# Mutating a nanobody against a Phytophthora Crinkler effector protein

The target is a Crinkler effector protein N-terminal domain-containing protein from Phytophthora.

Target sequence: MVKLFCAIVGVAGSAFPVDIDPDQLVGDLKDAIKGENPATITCDAKDLQVFLAKMEGSAWLDGAGAAAVALDERGHPQGFVQMDPTLWIKNPKHFGDNFQPGEGQVHVLVVVPGHVRVDIGGTASRALKYKLPGRSLIVC

Starting nanobody, numbered sequentially along the chain: QVQLQESGGGLVQPGGSLRLSCAASGDTSGIALMGWYRQSPGKQRELVATITSKGYTSHVYSVKGRFTISRENAKNAWYLQMNSLKPEDTGVYYCHARKRREPPSWGQGTQVTVSS

Structure prediction before any mutation:
Amino acid sequence: MVKLFCAIVGVAGSAFPVDIDPDQLVGDLKDAIKGENPATITCDAKDLQVFLAKMEGSAWLDGAGAAAVALDERGHPQGFVQMDPTLWIKNPKHFGDNFQPGEGQVHVLVVVPGHVRVDIGGTASRALKYKLPGRSLIVC
Amino acid sequence: QVQLQESGGGLVQPGGSLRLSCAASGDTSGIALMGWYRQSPGKQRELVATITSKGYTSHVYSVKGRFTISRENAKNAWYLQMNSLKPEDTGVYYCHARKRREPPSWGQGTQVTVSS
């Protein structure tokens, strides 16, 4: 079992812990993330996108770093590796066999498709600046 | 042990469709990952698509939008729907299954030939 700290991109708040076995699939991690946040994550776990909370060759983000992550025009966090739900958590493309979480780290960025952008004519709400067809804005 | 049997291969014209089936028998409890590989003549076996016991799927880029993996949990079976087939899809298709911390189990393969 490992404790992974997950952060929802574009949602104010601290990272939250998820306990998971590295011999489980990333799809199981998506289910666990939804299970820890049932009131906030109202979409199906299958619709979540999860990313390693570090750029290749860099250190894991901390809480401030995770809070600063922005989504591009396609709804993806730039420069982060997306985790594959059909691969193991311990896969070398993800955490590897010997991963040990450190204090203050964030390990997983979570993108929730239900946090859609509303076209508001180019105002200061940049994370909410575009409209997806067939989606509604989820306003806190 | 898990025993796997493929079916549904054959000869088809370019643009055609086939549906491959894999039936699992024996000790099928605990299968976490299922899927399809293929081997073209003179090449190594390559992954085509995977599905997890909870329904998450992955497809390699060359088949996205044309192939769809699916499963029936009650039947211990999974399927590969292959549409818009191309000559480069020709090969032997193997189903596989894997439990946590165990090596994969393989079927014997089914031939798919896409030719005029």

All structures and outcomes here are computed predictions, and none has been tested in the laboratory.

## Round 1: R101N

R101N is predicted to render the binder less potent at binding the target. Arg101, in the binder's CDR3 loop, forms salt bridges with the target's Asp21 and Asp23. Asparagine still touches Asp23 and hydrogen-bonds to it and to the target's Lys90, but these neutral bonds probably cannot replace the charge pairing. The starting design stays.

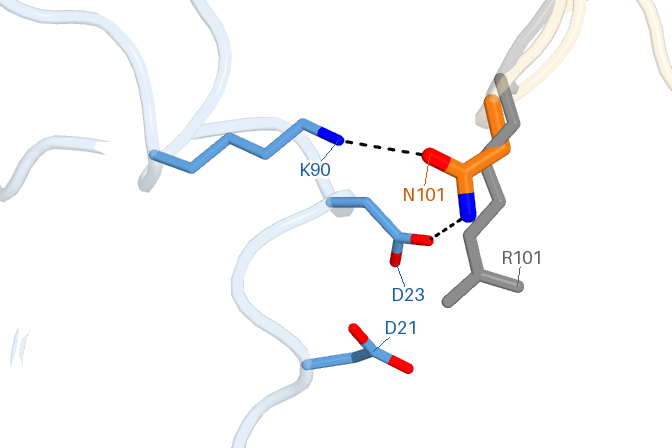
R101N near target Asp21, Asp23 and Lys90, with the old side chain in gray, the new one in orange and target residues in blue. Only one of the repeated predictions is pictured each time, with dashes for its possible hydrogen bonds; some don't hold up in repeat predictions, and the text doesn't count them.

## Round 2: A32Q

Predicted affinity is severely compromised by A32Q. Ala32, in the binder's CDR1, only grazes the target's Leu25 and Trp88. With glutamine there, the complex cannot be modelled reliably, perhaps because a longer polar side chain does not fit beside these hydrophobic residues. Alanine stays.

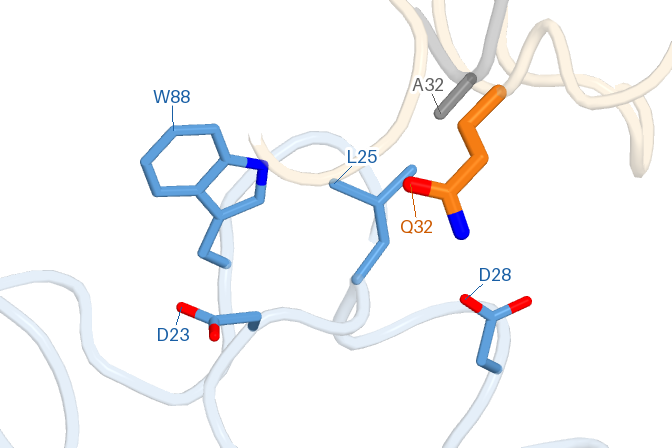
A32Q with target Asp23, Leu25, Asp28 and Trp88.

## Round 3: R98Y

Here R98Y sharply lowers predicted binding. The binder's Arg98, in CDR3, makes only slight contact with the target's Trp88, yet the tyrosine variant has no dependable binding position. So small a contact does not explain the loss, and the mutation is dropped.

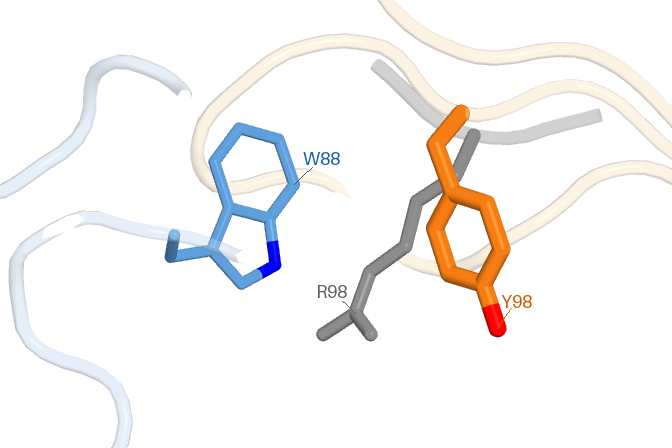
R98Y beside target Trp88.

## Round 4: Y56F

Against the target, the Y56F form is predicted to perform far worse than the best design so far. Tyr56, in the binder's CDR2, lies against the target's Gly27, Lys30, Lys46 and Pro85, and hydrogen-bonds to Asp31 and the Gly27 backbone. Phenylalanine lacks only the hydroxyl, but leaves the binder's placement uncertain. This partly polar site seems to need more than an aromatic ring, so tyrosine stays.

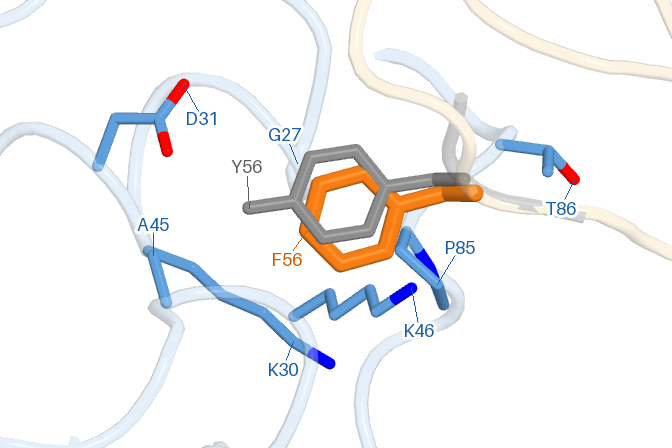
Y56F among target Gly27, Lys30, Asp31, Lys46 and Pro85.

## Round 5: R101G

R101G makes the binder less potent in the prediction. Removing this CDR3 side chain removes the salt bridges to the target's Asp21 and Asp23, and glycine makes no lasting contact in their place. The acidic pair again appears to prefer a positive partner, and arginine is retained.

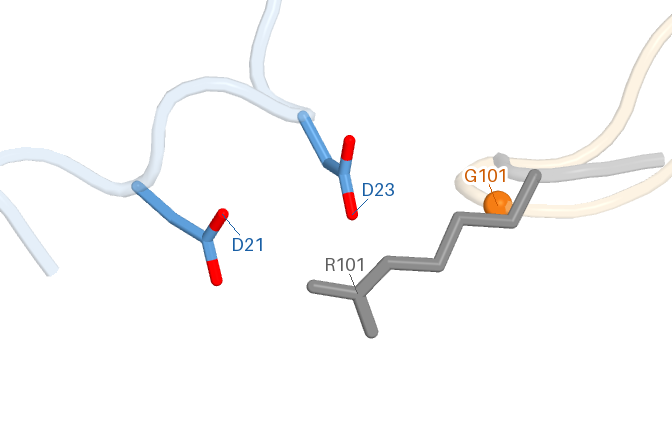
R101G near target Asp21 and Asp23.

## Round 6: S58K and R98V

With S58K and R98V together, expected affinity is badly compromised. In the binder, Ser58 of CDR2 rests against the target's Thr86, while Arg98 brushes its Trp88. The variant yields no trustworthy complex. Either the longer lysine or the branched valine could be responsible, and neither is kept.

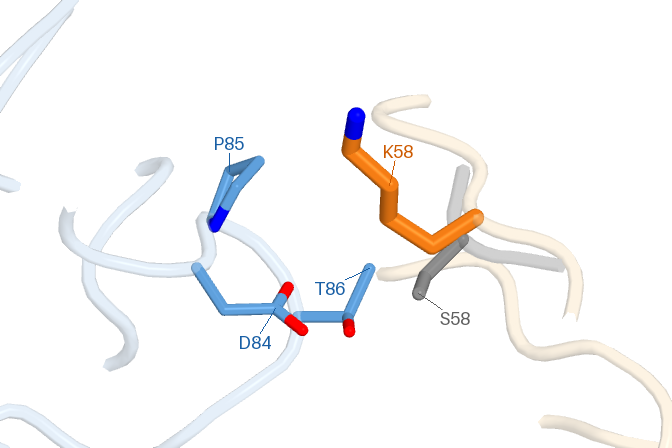
S58K, with the variant laid onto the earlier design's pose, near target Asp84, Pro85 and Thr86.

## Round 7: G55D

Here G55D raises predicted binding. Position 55, in the binder's CDR2, only skims the target's Lys46, whether it holds glycine or aspartate. The new negative charge may attract that lysine from a distance, or aspartate may steady the loop, but the contacts do not explain the gain.

The binder's Tyr56 even loses its hydrogen bond to the target's Asp31, so that particular bond appears dispensable. The G55D variant becomes the best design so far, and the next mutations are added to it.

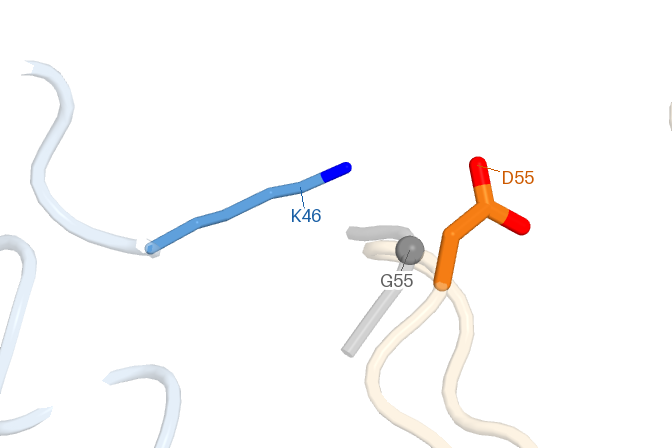
G55D beside target Lys46.

## Round 8: R100P and R101H

The form carrying R100P and R101H is predicted to perform far worse than the best design so far. In the binder's CDR3, Arg100 forms a salt bridge with the target's Asp21 and leans on Trp88, while Arg101 pairs with Asp21 and Asp23. The variant cannot be placed with confidence. Proline restricts the backbone and histidine is mostly neutral, but this round cannot separate their effects. Both are discarded.

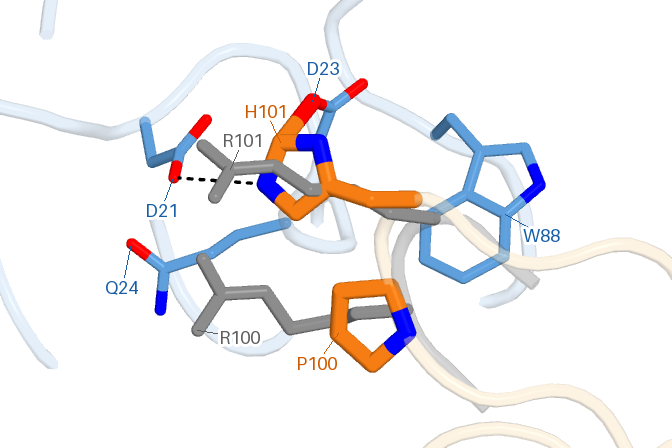
R100P and R101H with target Asp21, Asp23, Gln24 and Trp88.

## Round 9: Y56M and K99S

Y56M with K99S renders the binder much less potent, as modelled. Flexible methionine replaces the CDR2 ring that sits against the target's Gly27, Lys30, Lys46 and Pro85. Serine replaces a CDR3 lysine that has only marginal contact with the target's Trp88. No reliable complex emerges. Losing tyrosine is a plausible cause, given Y56F, but K99S may contribute. Neither goes forward.

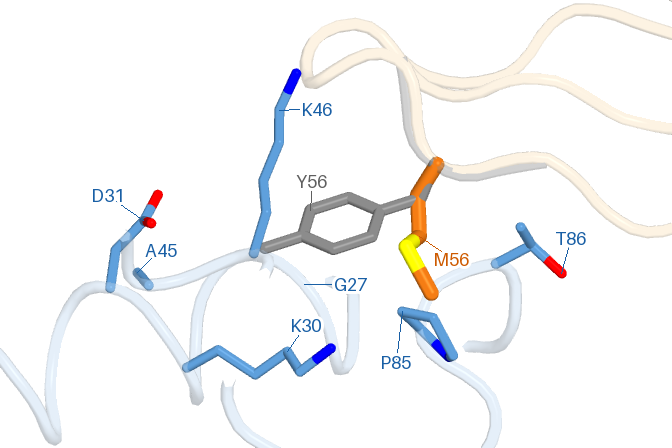
Y56M, with the variant laid onto the earlier design's pose, among target Gly27, Lys30, Asp31, Lys46 and Pro85.

## Round 10: K54S

Computed affinity falls steeply with K54S. Lys54, in the binder's CDR2, forms salt bridges with Asp28 and Asp31 on a target helix. Serine is short and uncharged, and the variant has no convincing binding position. A long, positive side chain seems important here, so the mutation is set aside.

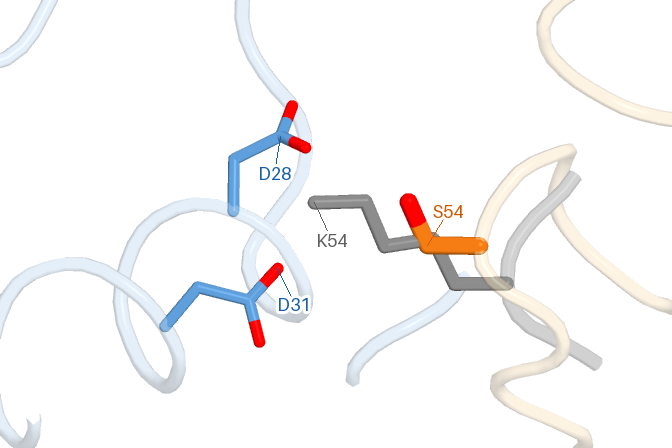
K54S facing target Asp28 and Asp31.

## Round 11: T52S

Here T52S lowers predicted binding. The binder's Thr52, in CDR2, nestles against the target's Leu25 and Thr86. Serine keeps the hydroxyl but lacks the methyl group, and only a faint contact with Leu25 remains. That methyl probably completes a snug fit, and threonine stays.

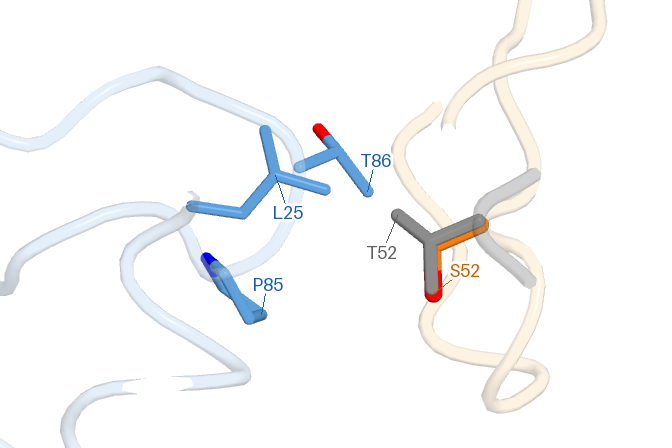
T52S with target Leu25, Pro85 and Thr86.

## Round 12: T52N

The T52N form is expected to perform far worse against the target than the best design so far. Asparagine brings a larger, more polar group to the space by the target's Leu25 and Thr86, and the binder's placement becomes uncertain. Together with T52S, this suggests that the site suits threonine's compact, branched shape. The mutation is dropped.

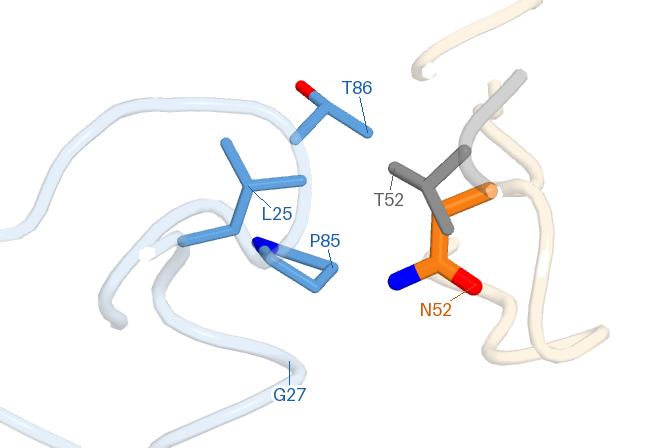
T52N with target Leu25, Gly27, Pro85 and Thr86.

## Round 13: S58R and R101L

S58R with R101L leaves the binder less potent in the prediction. The binder's new Arg58 keeps contact with the target's Thr86 and gains a salt bridge to Asp84, but also comes close to the target's like-charged Lys93. In CDR3, Leu101 touches the target's Asp23 without arginine's salt bridges. A new salt bridge thus need not mean a net gain, though the cost of each mutation is unknown. Neither is kept.

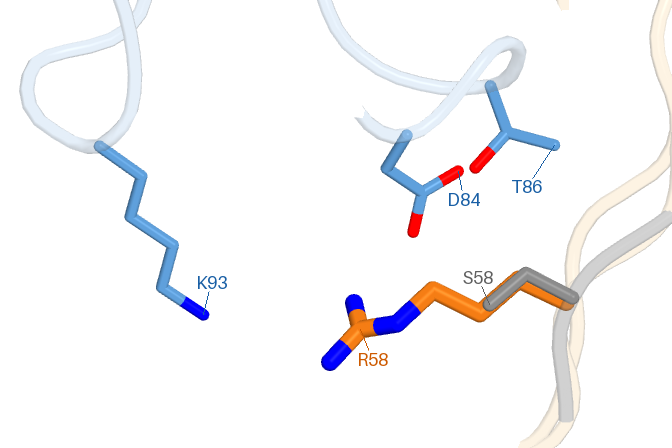
S58R near target Asp84, Thr86 and Lys93.

## Round 14: Y56E

Predicted affinity is heavily compromised by Y56E. Glutamate might seem a match for the target's Lys30 and Lys46, but the complex can no longer be modelled dependably. The mutation removes the ring that covers those residues and the target's Gly27 and Pro85, and a negative charge apparently cannot stand in for it. Tyrosine stays.

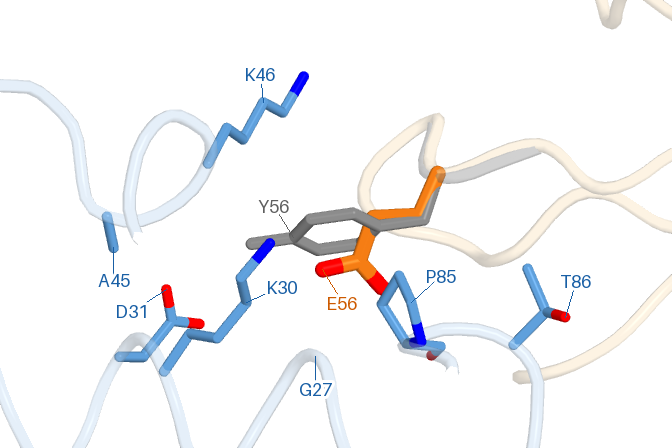
Y56E, with the variant laid onto the earlier design's pose, among target Gly27, Lys30, Asp31, Lys46 and Pro85.

## Round 15: R101H

Here R101H, on its own, greatly lowers predicted binding. Histidine touches and hydrogen-bonds to the target's Asp23, but the salt bridges to Asp21 and Asp23 disappear. Lost charge fits every replacement at this binder position, although the contacts do not explain why histidine fares worse than glycine. Since R101H alone is so costly, round 8 says little about proline. Arginine is retained.

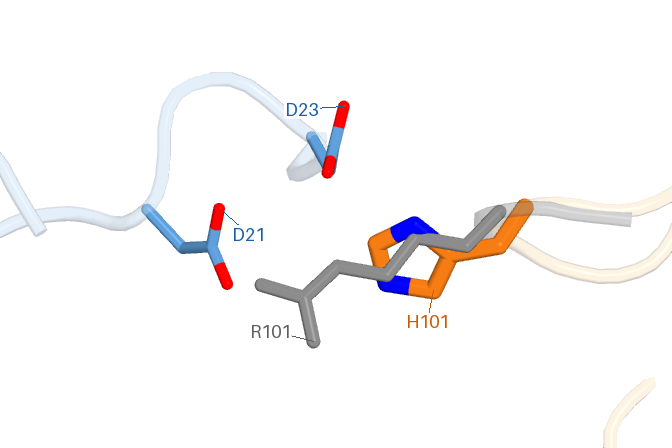
R101H near target Asp21 and Asp23.

## Round 16: Y56N

Against the target, the Y56N form is modelled as far worse than the best design so far. Asparagine can hydrogen-bond, but is probably too small to span the target's Gly27, Lys30, Lys46 and Pro85, and no credible complex results. Across the variants at this position, the site seems to want the ring and hydroxyl together, so tyrosine remains.

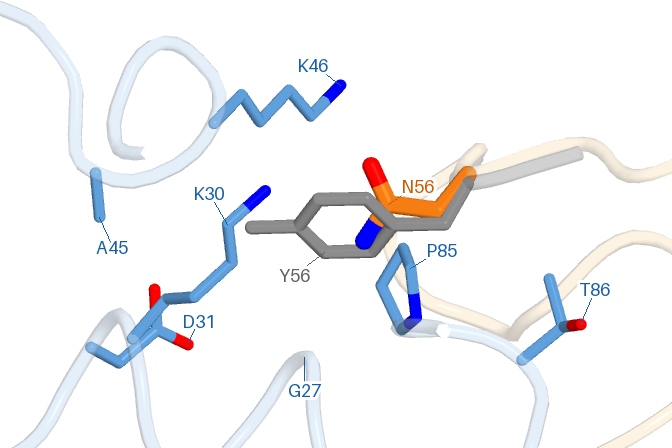
Y56N, with the variant laid onto the earlier design's pose, among target Gly27, Lys30, Asp31, Lys46 and Pro85.

## Round 17: R100T

R100T is predicted to make the binder less potent. Threonine touches the target's Asp23, but gives up arginine's salt bridge to Asp21 and its contact with Trp88. Arginine probably suits this CDR3 position because it offers both a charge for the aspartate and a long side chain to lie against the aromatic ring. It stays.

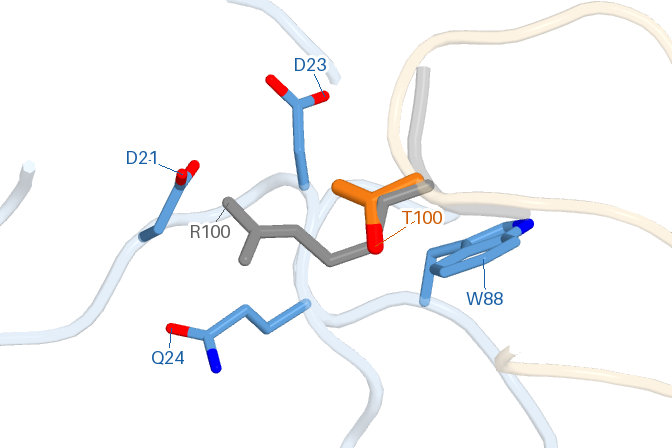
R100T with target Asp21, Asp23, Gln24 and Trp88.

## Round 18: L33A and K54R

With L33A and K54R together, predicted affinity improves. In the binder's CDR1, Leu33 rests against the target's Leu25 and Thr86, which alanine only grazes. In CDR2, Arg54 keeps the salt bridge to the target's Asp31, loses the one to Asp28, and adds a hydrogen bond involving the backbone with the target's Lys46.

Other binder residues gain contacts: Ala32 settles against the target's Trp88, Thr50 meets Thr86, and Tyr56 hydrogen-bonds to the Gly27 backbone. The smaller alanine may let the loops seat more closely while arginine preserves the charge, but neither mutation can be credited alone. Both are carried forward.

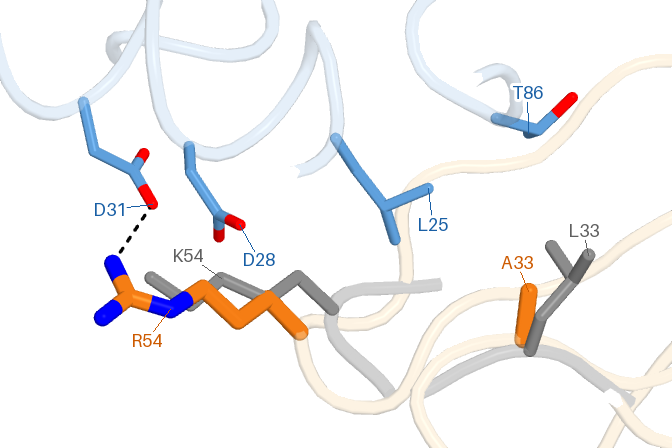
L33A and K54R with target Leu25, Asp28, Asp31 and Thr86.

## The final design

The best design overall carries L33A, K54R and G55D. It is predicted to bind far better than the starting nanobody, with moderate confidence in the modelled interface.

Final sequence: QVQLQESGGGLVQPGGSLRLSCAASGDTSGIAAMGWYRQSPGKQRELVATITSRDYTSHVYSVKGRFTISRENAKNAWYLQMNSLKPEDTGVYYCHARKRREPPSWGQGTQVTVSS

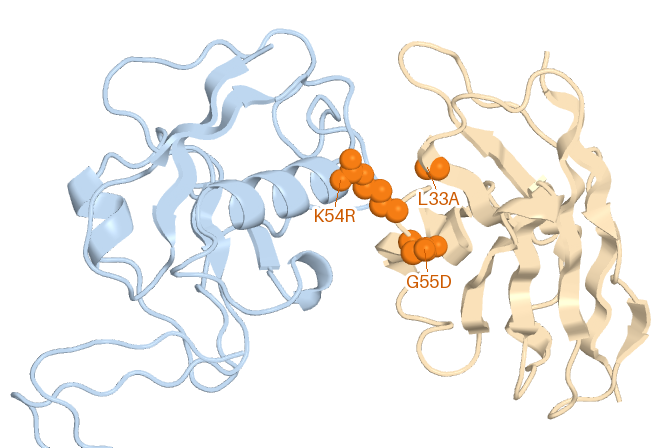
The final complex, with the target in pale blue, the binder in pale orange and the side chains that differ from the start as orange spheres.

## What this target wants from a binder

The predictions favor long, positive side chains facing the target's acidic patches. Arginines at binder positions 100 and 101 serve Asp21 and Asp23, while arginine or lysine at 54 serves Asp31.

They also favor a close fit. Binder Tyr56 covers the target's Gly27, Lys30, Lys46 and Pro85, and Thr52 fits against Leu25 and Thr86. A small Ala32 suits the space by the target's Trp88. Aspartate is preferred to glycine at binder position 55 for uncertain reasons, and Ala33 is supported only in combination with Arg54.

The predictions argue against neutral replacements at binder positions 54, 100 and 101, against enlarging Ala32, and against even conservative changes to Thr52 or Tyr56. They also favor keeping Arg98, which hydrogen-bonds to the target's Thr86 backbone in the final model. A residue that starts with little contact is not necessarily free to change.